Student: The target is the bacterial ribonuclease VapC: MLIDTDVLIWHLRGNARAEGVIERGATKAISVVTYMEIAQGLRNKEEARRWQSLLANFDISVLQIEERVSSKAMFWMDEFALSHGLEIPDALIAATAETHGLVLLTGNSSDYRFLPGLTIKPFKP

The starting minibinder is: SARRARRQVWIFLLFRGESLSPELLRIVEDFASDGDASLDDFYRQLAEFPDDPAVAELIEAIER

Predicted starting complex, target first:
């Protein structure tokens, strides 16, 4: 299971529904795009230290963007950026899930549901 | 964009969510959780809390 940014944050904030869904999953994985989105939003070194502690404490794996991930994301941007407003972070997150054969766990399934071959598990907090 | 704004709000919730009053927390979580939520409507809702210092911090996080 690949955990989208929103569900990850529900989980890190102690949400019981997020914990229940994630603990039933085989793995706790995020895309490096989710990692970088959070890193870009940090305001100071204290938040950066807390972020690193959370990653370690929750045993979260970070999946890198390999060639097949970037190729899939590029194809999806060509097909869906104009028609559906697909944004680069979402394309890369979804491509990470698809190329690894992982279910994408997200609270924003409408951002992804038009992508062929992607398996989505909707999350409601 | 509204997607970028929601992601900044998610990060704010992670590190500073405890600073929000229960009423403001609900408004912020509802915005962050709704993929179709309007940023303009969210700003109007935040304007109902002019004396809460967290509102200025939220707006700064979104606009950064």
């Amino acid at each position: 299971m690949l955990i989208d940014t929103d569900v990850l944050i529900w989980h890190l904030r102690g949400n019981a529904r997020a914990e229940g869904v994630i603990e039933r999953g085989a793995t706790k994985a995020i895309s490096v795009v989710t990692y970088m989105e959070i890193a870009q939003g940090l305001r100071n070194k204290e938040e950066a230290r807390r972020w690193q502690s959370l990653l370690a404490n929750f045993d979260i794996s970070v999946l890198q963007i390999e060639e097949r991930v970037s190729s899939k994301a590029m194809f999806w941007m060509d097909e869906f950026a104009l028609s559906h407003g697909l944004e680069i972070p979402d394309a890369l997150i979804a491509a990470t899930a698809e190329t690894h054969g992982l279910v994408l766990l997200t609270g924003n399934s409408s951002d992804y549901r038009f992508l062929p071959g992607l398996t989505i598990k909707p999350f409601k907090p | 964009s509204a997607r970028r704004a929601r992601r900044q709000v998610w990060i704010f919730l992670l590190f500073r969510g405890e600073s929000l009053s229960p009423e403001l927390l609900r408004i912020v979580e509802d915005f962050a959780s709704d993929g179709d939520a309007s940023l303009d409507d969210f700003y109007r809702q935040l304007a109902e809390f002019p004396d809460d210092p967290a509102v200025a911090e939220l707006i700064e996080a979104i606009e950064r």

Every structure and outcome here is a computed prediction, not a measurement.

Candidate one has proline in place of the binder's Gly35, which grazes the target's Asn108, and leucine in place of Phe49, which has no stable target contact. Does this hurt predicted binding?

Tutor: Yes, and the model cannot place the binder reliably. Proline may constrain the loop, or Phe49 may support the fold.

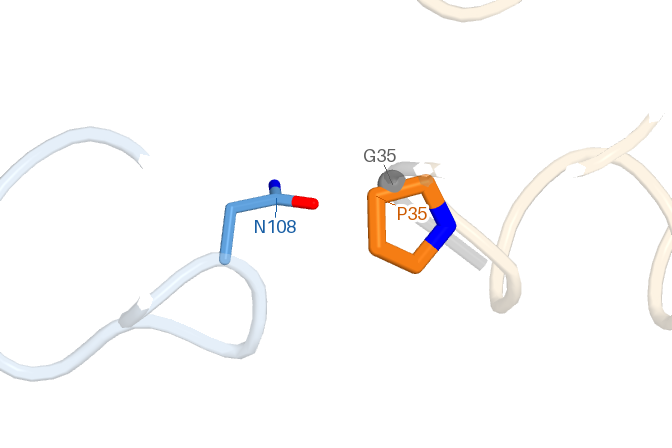
Proline replacing Gly35 near the target's Asn108, with old side chains gray, new ones orange and target residues blue. The close-ups each come from a single predicted structure, whose polar contacts are dashed; some don't hold up in repeat predictions, and the text doesn't count them.

Student: Say whether tyrosine in place of Ser1 and glutamine in place of Glu57 help or hurt. The originals brush the target's Glu87 and Arg43, respectively.

Tutor: They hurt predicted binding, leaving the pose uncertain. Such faint contacts don't explain why.

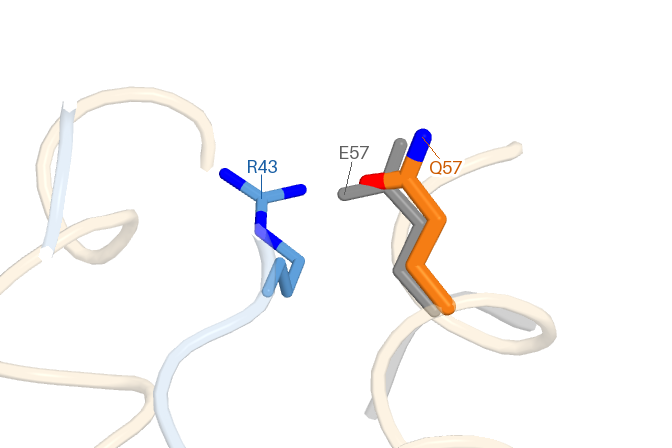
Glutamine replacing Glu57 near the target's Arg43.

Student: Do glutamate in place of Ala56 and alanine in place of Glu60 leave affinity intact? Neither original consistently touches the target.

Tutor: Yes, predicted affinity holds. The replacements also stay clear, and the starting design remains the template for further edits.

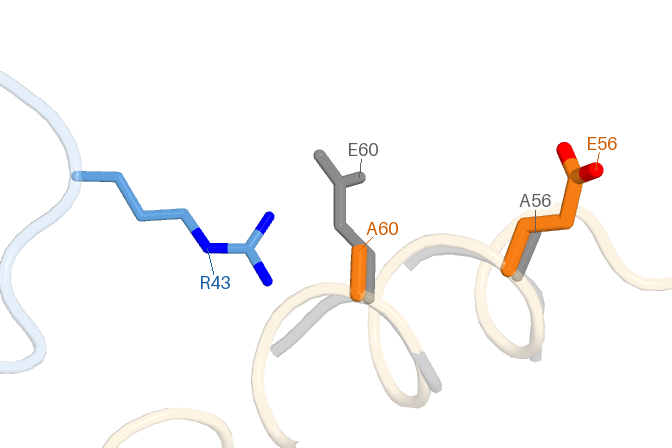
Glutamate replacing Ala56 and alanine replacing Glu60, with the target's Arg43.

Student: The binder's Arg16 forms a salt bridge with the target's Glu47 but lies against the like-charged Arg43. Does asparagine in its place weaken or strengthen binding?

Tutor: Neither, in the prediction, so the template stands. Asn16 hydrogen-bonds to Arg43; that and the relief from repulsion may offset the lost bridge.

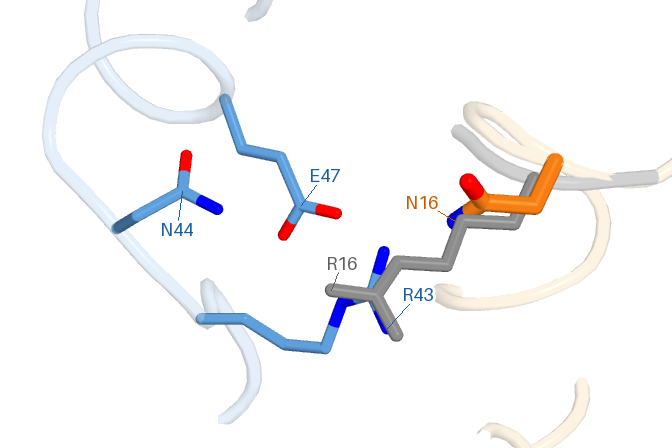
Asparagine replacing Arg16 beside the target's Arg43, Asn44 and Glu47.

Student: Are asparagine in place of Gln8 and histidine in place of Arg64 worth keeping? Gln8 skims the target's Gly41. Arg64 hydrogen-bonds to the backbone of Gln40 and Leu42 and rests against Arg43.

Tutor: Yes, predicted binding improves, and this becomes the template. Asn8 still skims Gly41. His64 lies against Gly41 and Arg43 and keeps the Leu42 bond. Removing positive charge beside Arg43 plausibly helps, though either edit could be responsible. Meanwhile, the binder's Arg16 loses its bridge to Glu47.

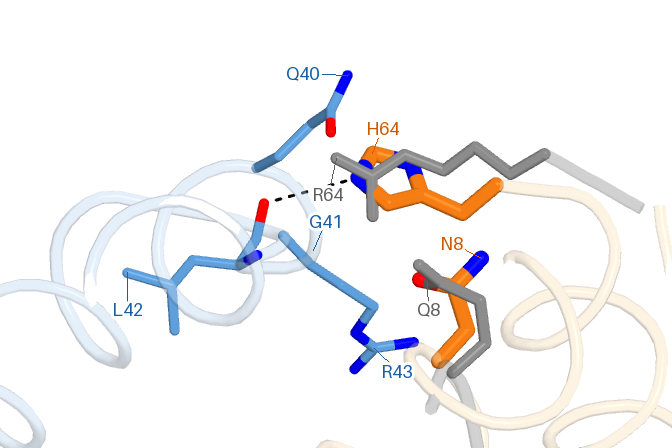
Histidine replacing Arg64 and asparagine replacing Gln8, with the target's Gln40, Gly41, Leu42 and Arg43.

Student: On this template, where Arg16 still presses against the target's Arg43, does asparagine in its place hurt?

Tutor: No, it helps predicted binding and joins the template. Asn16 only brushes Arg43 and Glu47. With the bridge already gone, the same edit presumably now removes repulsion at little cost.

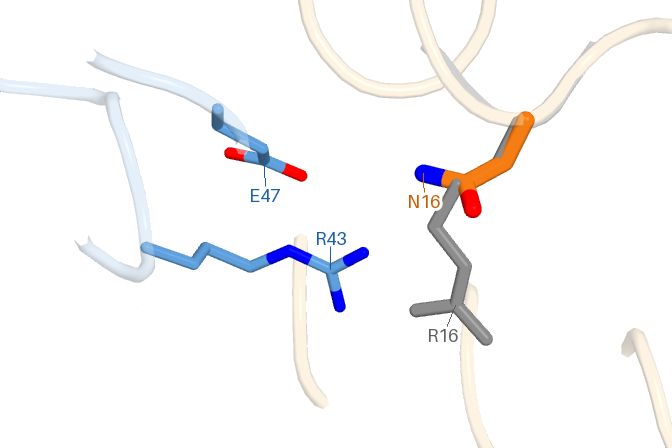
Asparagine replacing Arg16 near the target's Arg43 and Glu47.

Student: Do tyrosine in place of Phe15 and proline in place of Glu57 help or hurt? Phe15 nestles among the target's Leu42, Glu47, Arg50, Trp51 and Leu54, while Glu57 grazes Arg43.

Tutor: They hurt predicted binding badly, and no dependable pose emerges. The hydroxyl may not suit that largely greasy pocket, or proline may disrupt the binder's fourth helix.

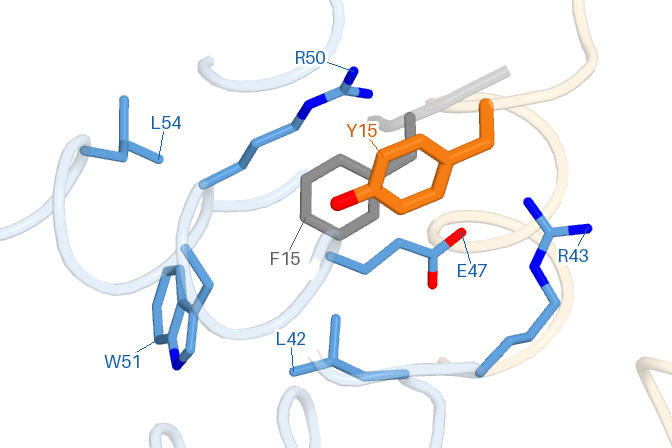
Tyrosine replacing Phe15 among the target's Leu42, Arg43, Glu47, Arg50, Trp51 and Leu54.

Student: Is affinity intact with isoleucine in place of Arg7, valine in place of Phe12 and serine in place of Pro50? Arg7 touches the target's Glu37 and hydrogen-bonds to Gln40, Phe12 skims Arg43, and Pro50 has no lasting contact.

Tutor: Predicted affinity actually increases, and all three enter the template. Ile7 leans on Glu37, Val12 skims Arg43 and Ser50 stays clear. The binder's Arg4 now meets Gln40 and its Gly35 backbone bonds to Asn108, though Arg3 loses a bridge to Glu87. The first helix may seat better, but no single edit can be credited.

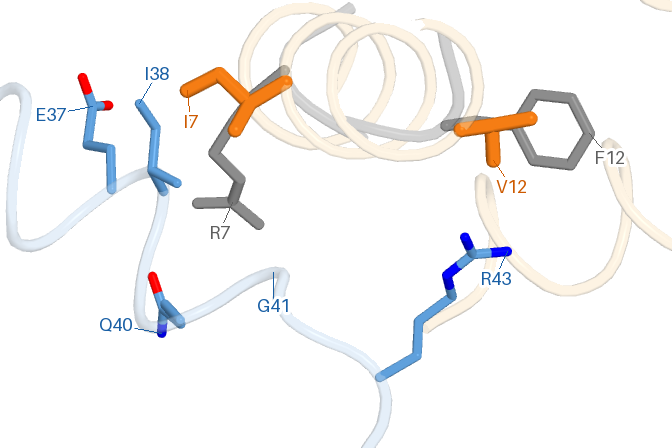
Isoleucine replacing Arg7 and valine replacing Phe12, with the target's Glu37, Ile38, Gln40, Gly41 and Arg43.

Student: Do threonine in place of Ser33 and tryptophan in place of His64 weaken or strengthen binding? Ser33 brushes the target's Trp10 and Asn108; His64 touches Gly41, Leu42 and Arg43.

Tutor: They weaken predicted binding sharply. Thr33 rests on the target's Trp10 and Trp64 keeps histidine's contacts, so the contacts don't explain the drop.

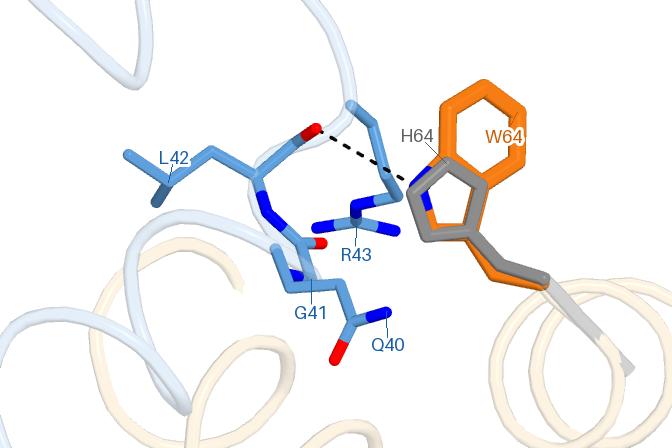
Tryptophan replacing His64 beside the target's Gln40, Gly41, Leu42 and Arg43.

Student: Would phenylalanine in place of Val12 and glutamine in place of Ser33 be worth adopting? Val12 lightly touches the target's Arg43, and Ser33 its Trp10 and Asn108.

Tutor: Yes, predicted binding improves, making this the template. Phe12 merely grazes Arg43, whereas Gln33 hydrogen-bonds to the target's Asp6 and Trp10 and, through its backbone, Asn108. The binder's Arg3 also regains Glu87. Glutamine's longer polar reach is the likelier cause, though it isn't isolated.

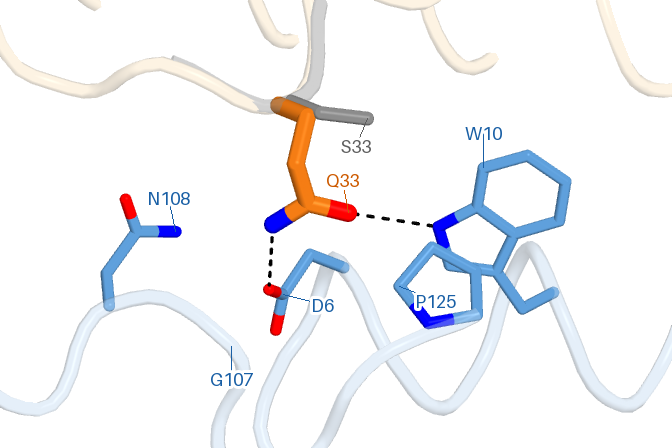
Glutamine replacing Ser33 among the target's Asp6, Trp10, Gly107, Asn108 and Pro125.

Student: Does it hurt to put methionine in place of Arg3, glutamate in place of Leu13 and isoleucine in place of Leu14? Arg3 forms salt bridges with the target's Glu37, Glu87 and Asp90. Leu13 lies along Arg13, and Leu14 against Ile9, Leu12 and Leu54.

Tutor: Yes, predicted binding falls steeply, with no trustworthy pose. Methionine cannot pair with that acidic cluster, though the other edits may also spoil the fit.

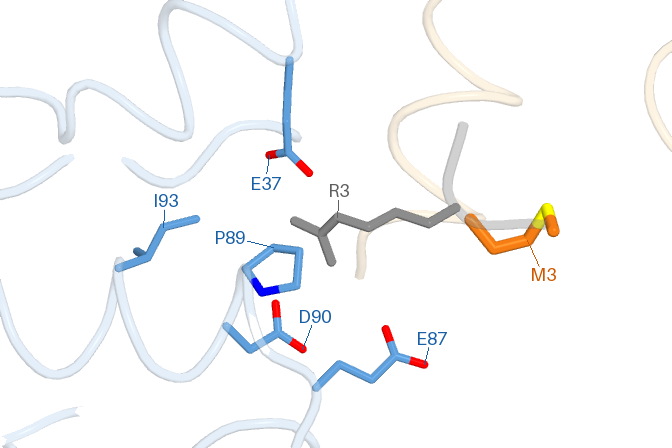
Methionine replacing Arg3 near the target's Glu37, Glu87, Pro89, Asp90 and Ile93.

Student: Say whether phenylalanine in place of Leu13 and arginine in place of Glu29 help or hurt. Both originals touch the target's Arg13, Glu29 through a salt bridge, and Glu29 also meets its Trp10.

Tutor: They hurt predicted binding. Phe13 spreads across the target's Ile9, Trp10 and Arg13, but Arg29 keeps only Trp10. The binder's Glu18 picks up a bridge to Arg13, yet reversing the charge at 29 may outweigh these gains.

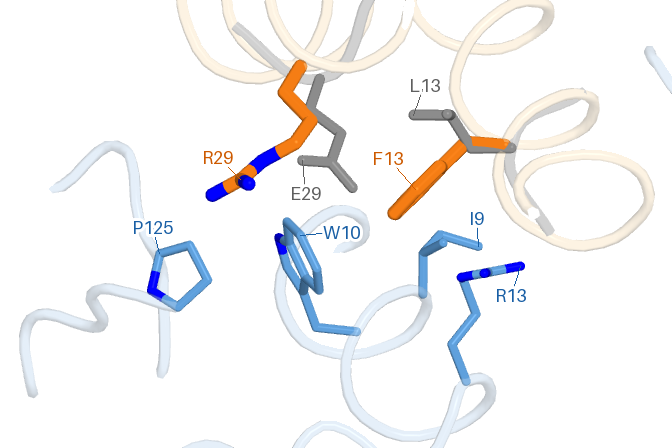
Phenylalanine replacing Leu13 and arginine replacing Glu29, with the target's Ile9, Trp10, Arg13 and Pro125.

Student: Does affinity survive aspartate in place of Leu13, which lies on the target's Arg13, and glutamine in place of Phe15, which fills the pocket by Trp51?

Tutor: No, predicted affinity plunges and the binder's placement becomes uncertain. Both edits probably sacrifice hydrophobic contact, which an acid near Arg13 apparently cannot make up for.

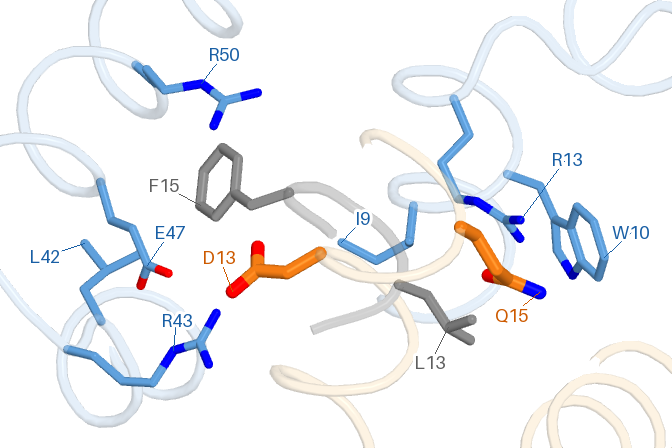
Glutamine replacing Phe15 and aspartate replacing Leu13, overlaid on the template's pose with the target's Ile9, Trp10, Arg13, Leu42, Arg43, Glu47 and Arg50.

Student: Do phenylalanine in place of Arg3 and lysine in place of Glu29 weaken or strengthen binding? The originals pair with the target's acidic cluster and Arg13, respectively.

Tutor: They greatly weaken predicted binding, and the model finds no convincing pose. Neither replacement can form the original salt bridges, a likely explanation.

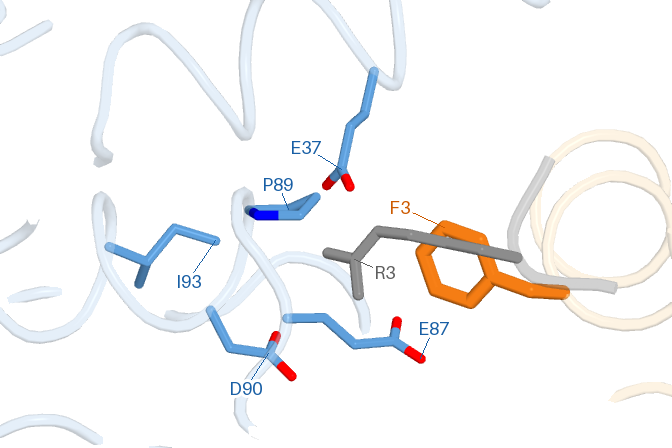
Phenylalanine replacing Arg3 near the target's Glu37, Glu87, Pro89, Asp90 and Ile93.

Student: Is leucine in place of Phe15, alone in the pocket by the target's Trp51, worth keeping?

Tutor: No, predicted binding declines. Leu15 retains Glu47 and Arg50 but loses Leu42, Trp51 and Leu54. This lone edit suggests that greasiness isn't enough without the ring's size and shape.

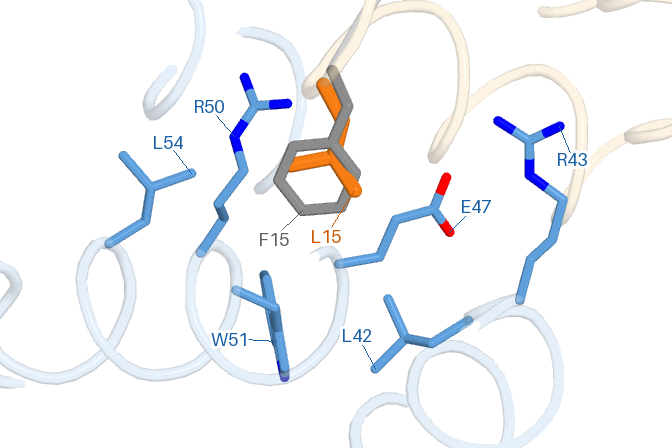
Leucine replacing Phe15 among the target's Leu42, Arg43, Glu47, Arg50, Trp51 and Leu54.

Student: Do glycine in place of Asn8 and tyrosine in place of Leu25 hurt? The originals just reach the target's Gly41 and Arg13, respectively.

Tutor: Yes, severely, in the prediction. Tyr25 hydrogen-bonds to Arg13, but Gly8 loses contact, the binder's Gln33 lets go of Asp6, and its Arg3 loses the Glu87 bridge. Glycine may loosen the first helix, or tyrosine may shift the binder.

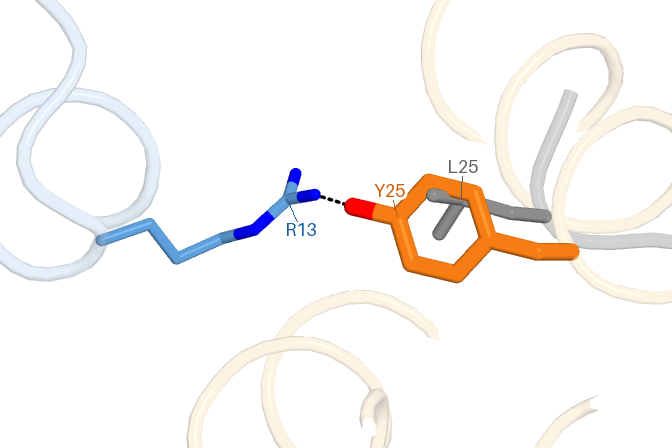
Tyrosine replacing Leu25 beside the target's Arg13.

Student: Do isoleucine in place of Phe12 and alanine in place of Leu13 help or hurt? Phe12 skims the target's Arg43, and Leu13 rests on its Arg13.

Tutor: They hurt predicted binding heavily. Both replacements touch those arginines, but the binder's Leu14 loses Ile9, Gln33 its bond to Asp6, and Arg3 its bridge to Glu87. Since valine at 12 appeared in an improved candidate, the small alanine is the likelier cause.

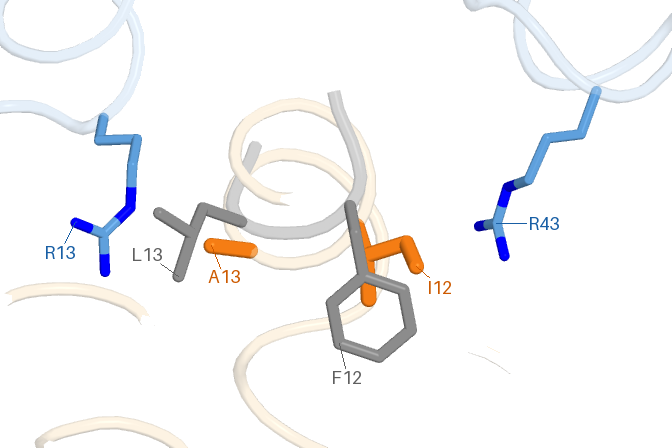
Alanine replacing Leu13 and isoleucine replacing Phe12, with the target's Arg13 and Arg43.

Student: Which design is best overall?

Tutor: Candidate ten, with a confidently modelled interface and far better predicted binding than the start. It carries Ile7, Asn8, Asn16, Gln33, Ser50 and His64: SARRARINVWIFLLFNGESLSPELLRIVEDFAQDGDASLDDFYRQLAEFSDDPAVAELIEAIEH

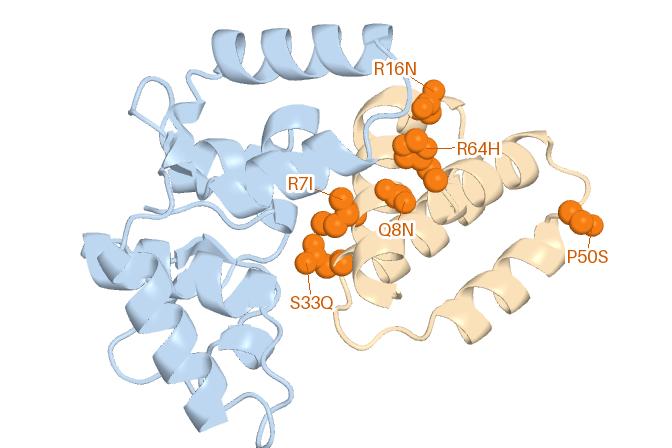
The final complex, target pale blue and binder pale orange, with side chains that differ from the start as orange spheres.

Student: What does this target want from a binder?

Tutor: The predictions favor a hydrophobic face on the first helix. The binder's Trp10 meets the target's Asp6, Ile9 and Trp10; Ile11 covers Ile38 and Gly41; Leu13 lies along Arg13; Leu14 meets Ile9, Leu12 and Leu54; and Phe15 fills the pocket by Trp51. Positions 10 and 11 were never varied.

Around that face, they favor arginine at 3 for the target's Glu37, Glu87 and Asp90, glutamate at 29 for Arg13, glutamine at 33 for Asp6 and Trp10, and asparagine at 16 and histidine at 64 beside Arg43.

They argue against shrinking Phe15 and against unpaired positive charge near the target's Arg43. Less certainly, because these edits came in combinations, they disfavor losing the charge pairs at 3 and 29, small or acidic residues at 13, polar groups at 15, and proline or glycine within helices.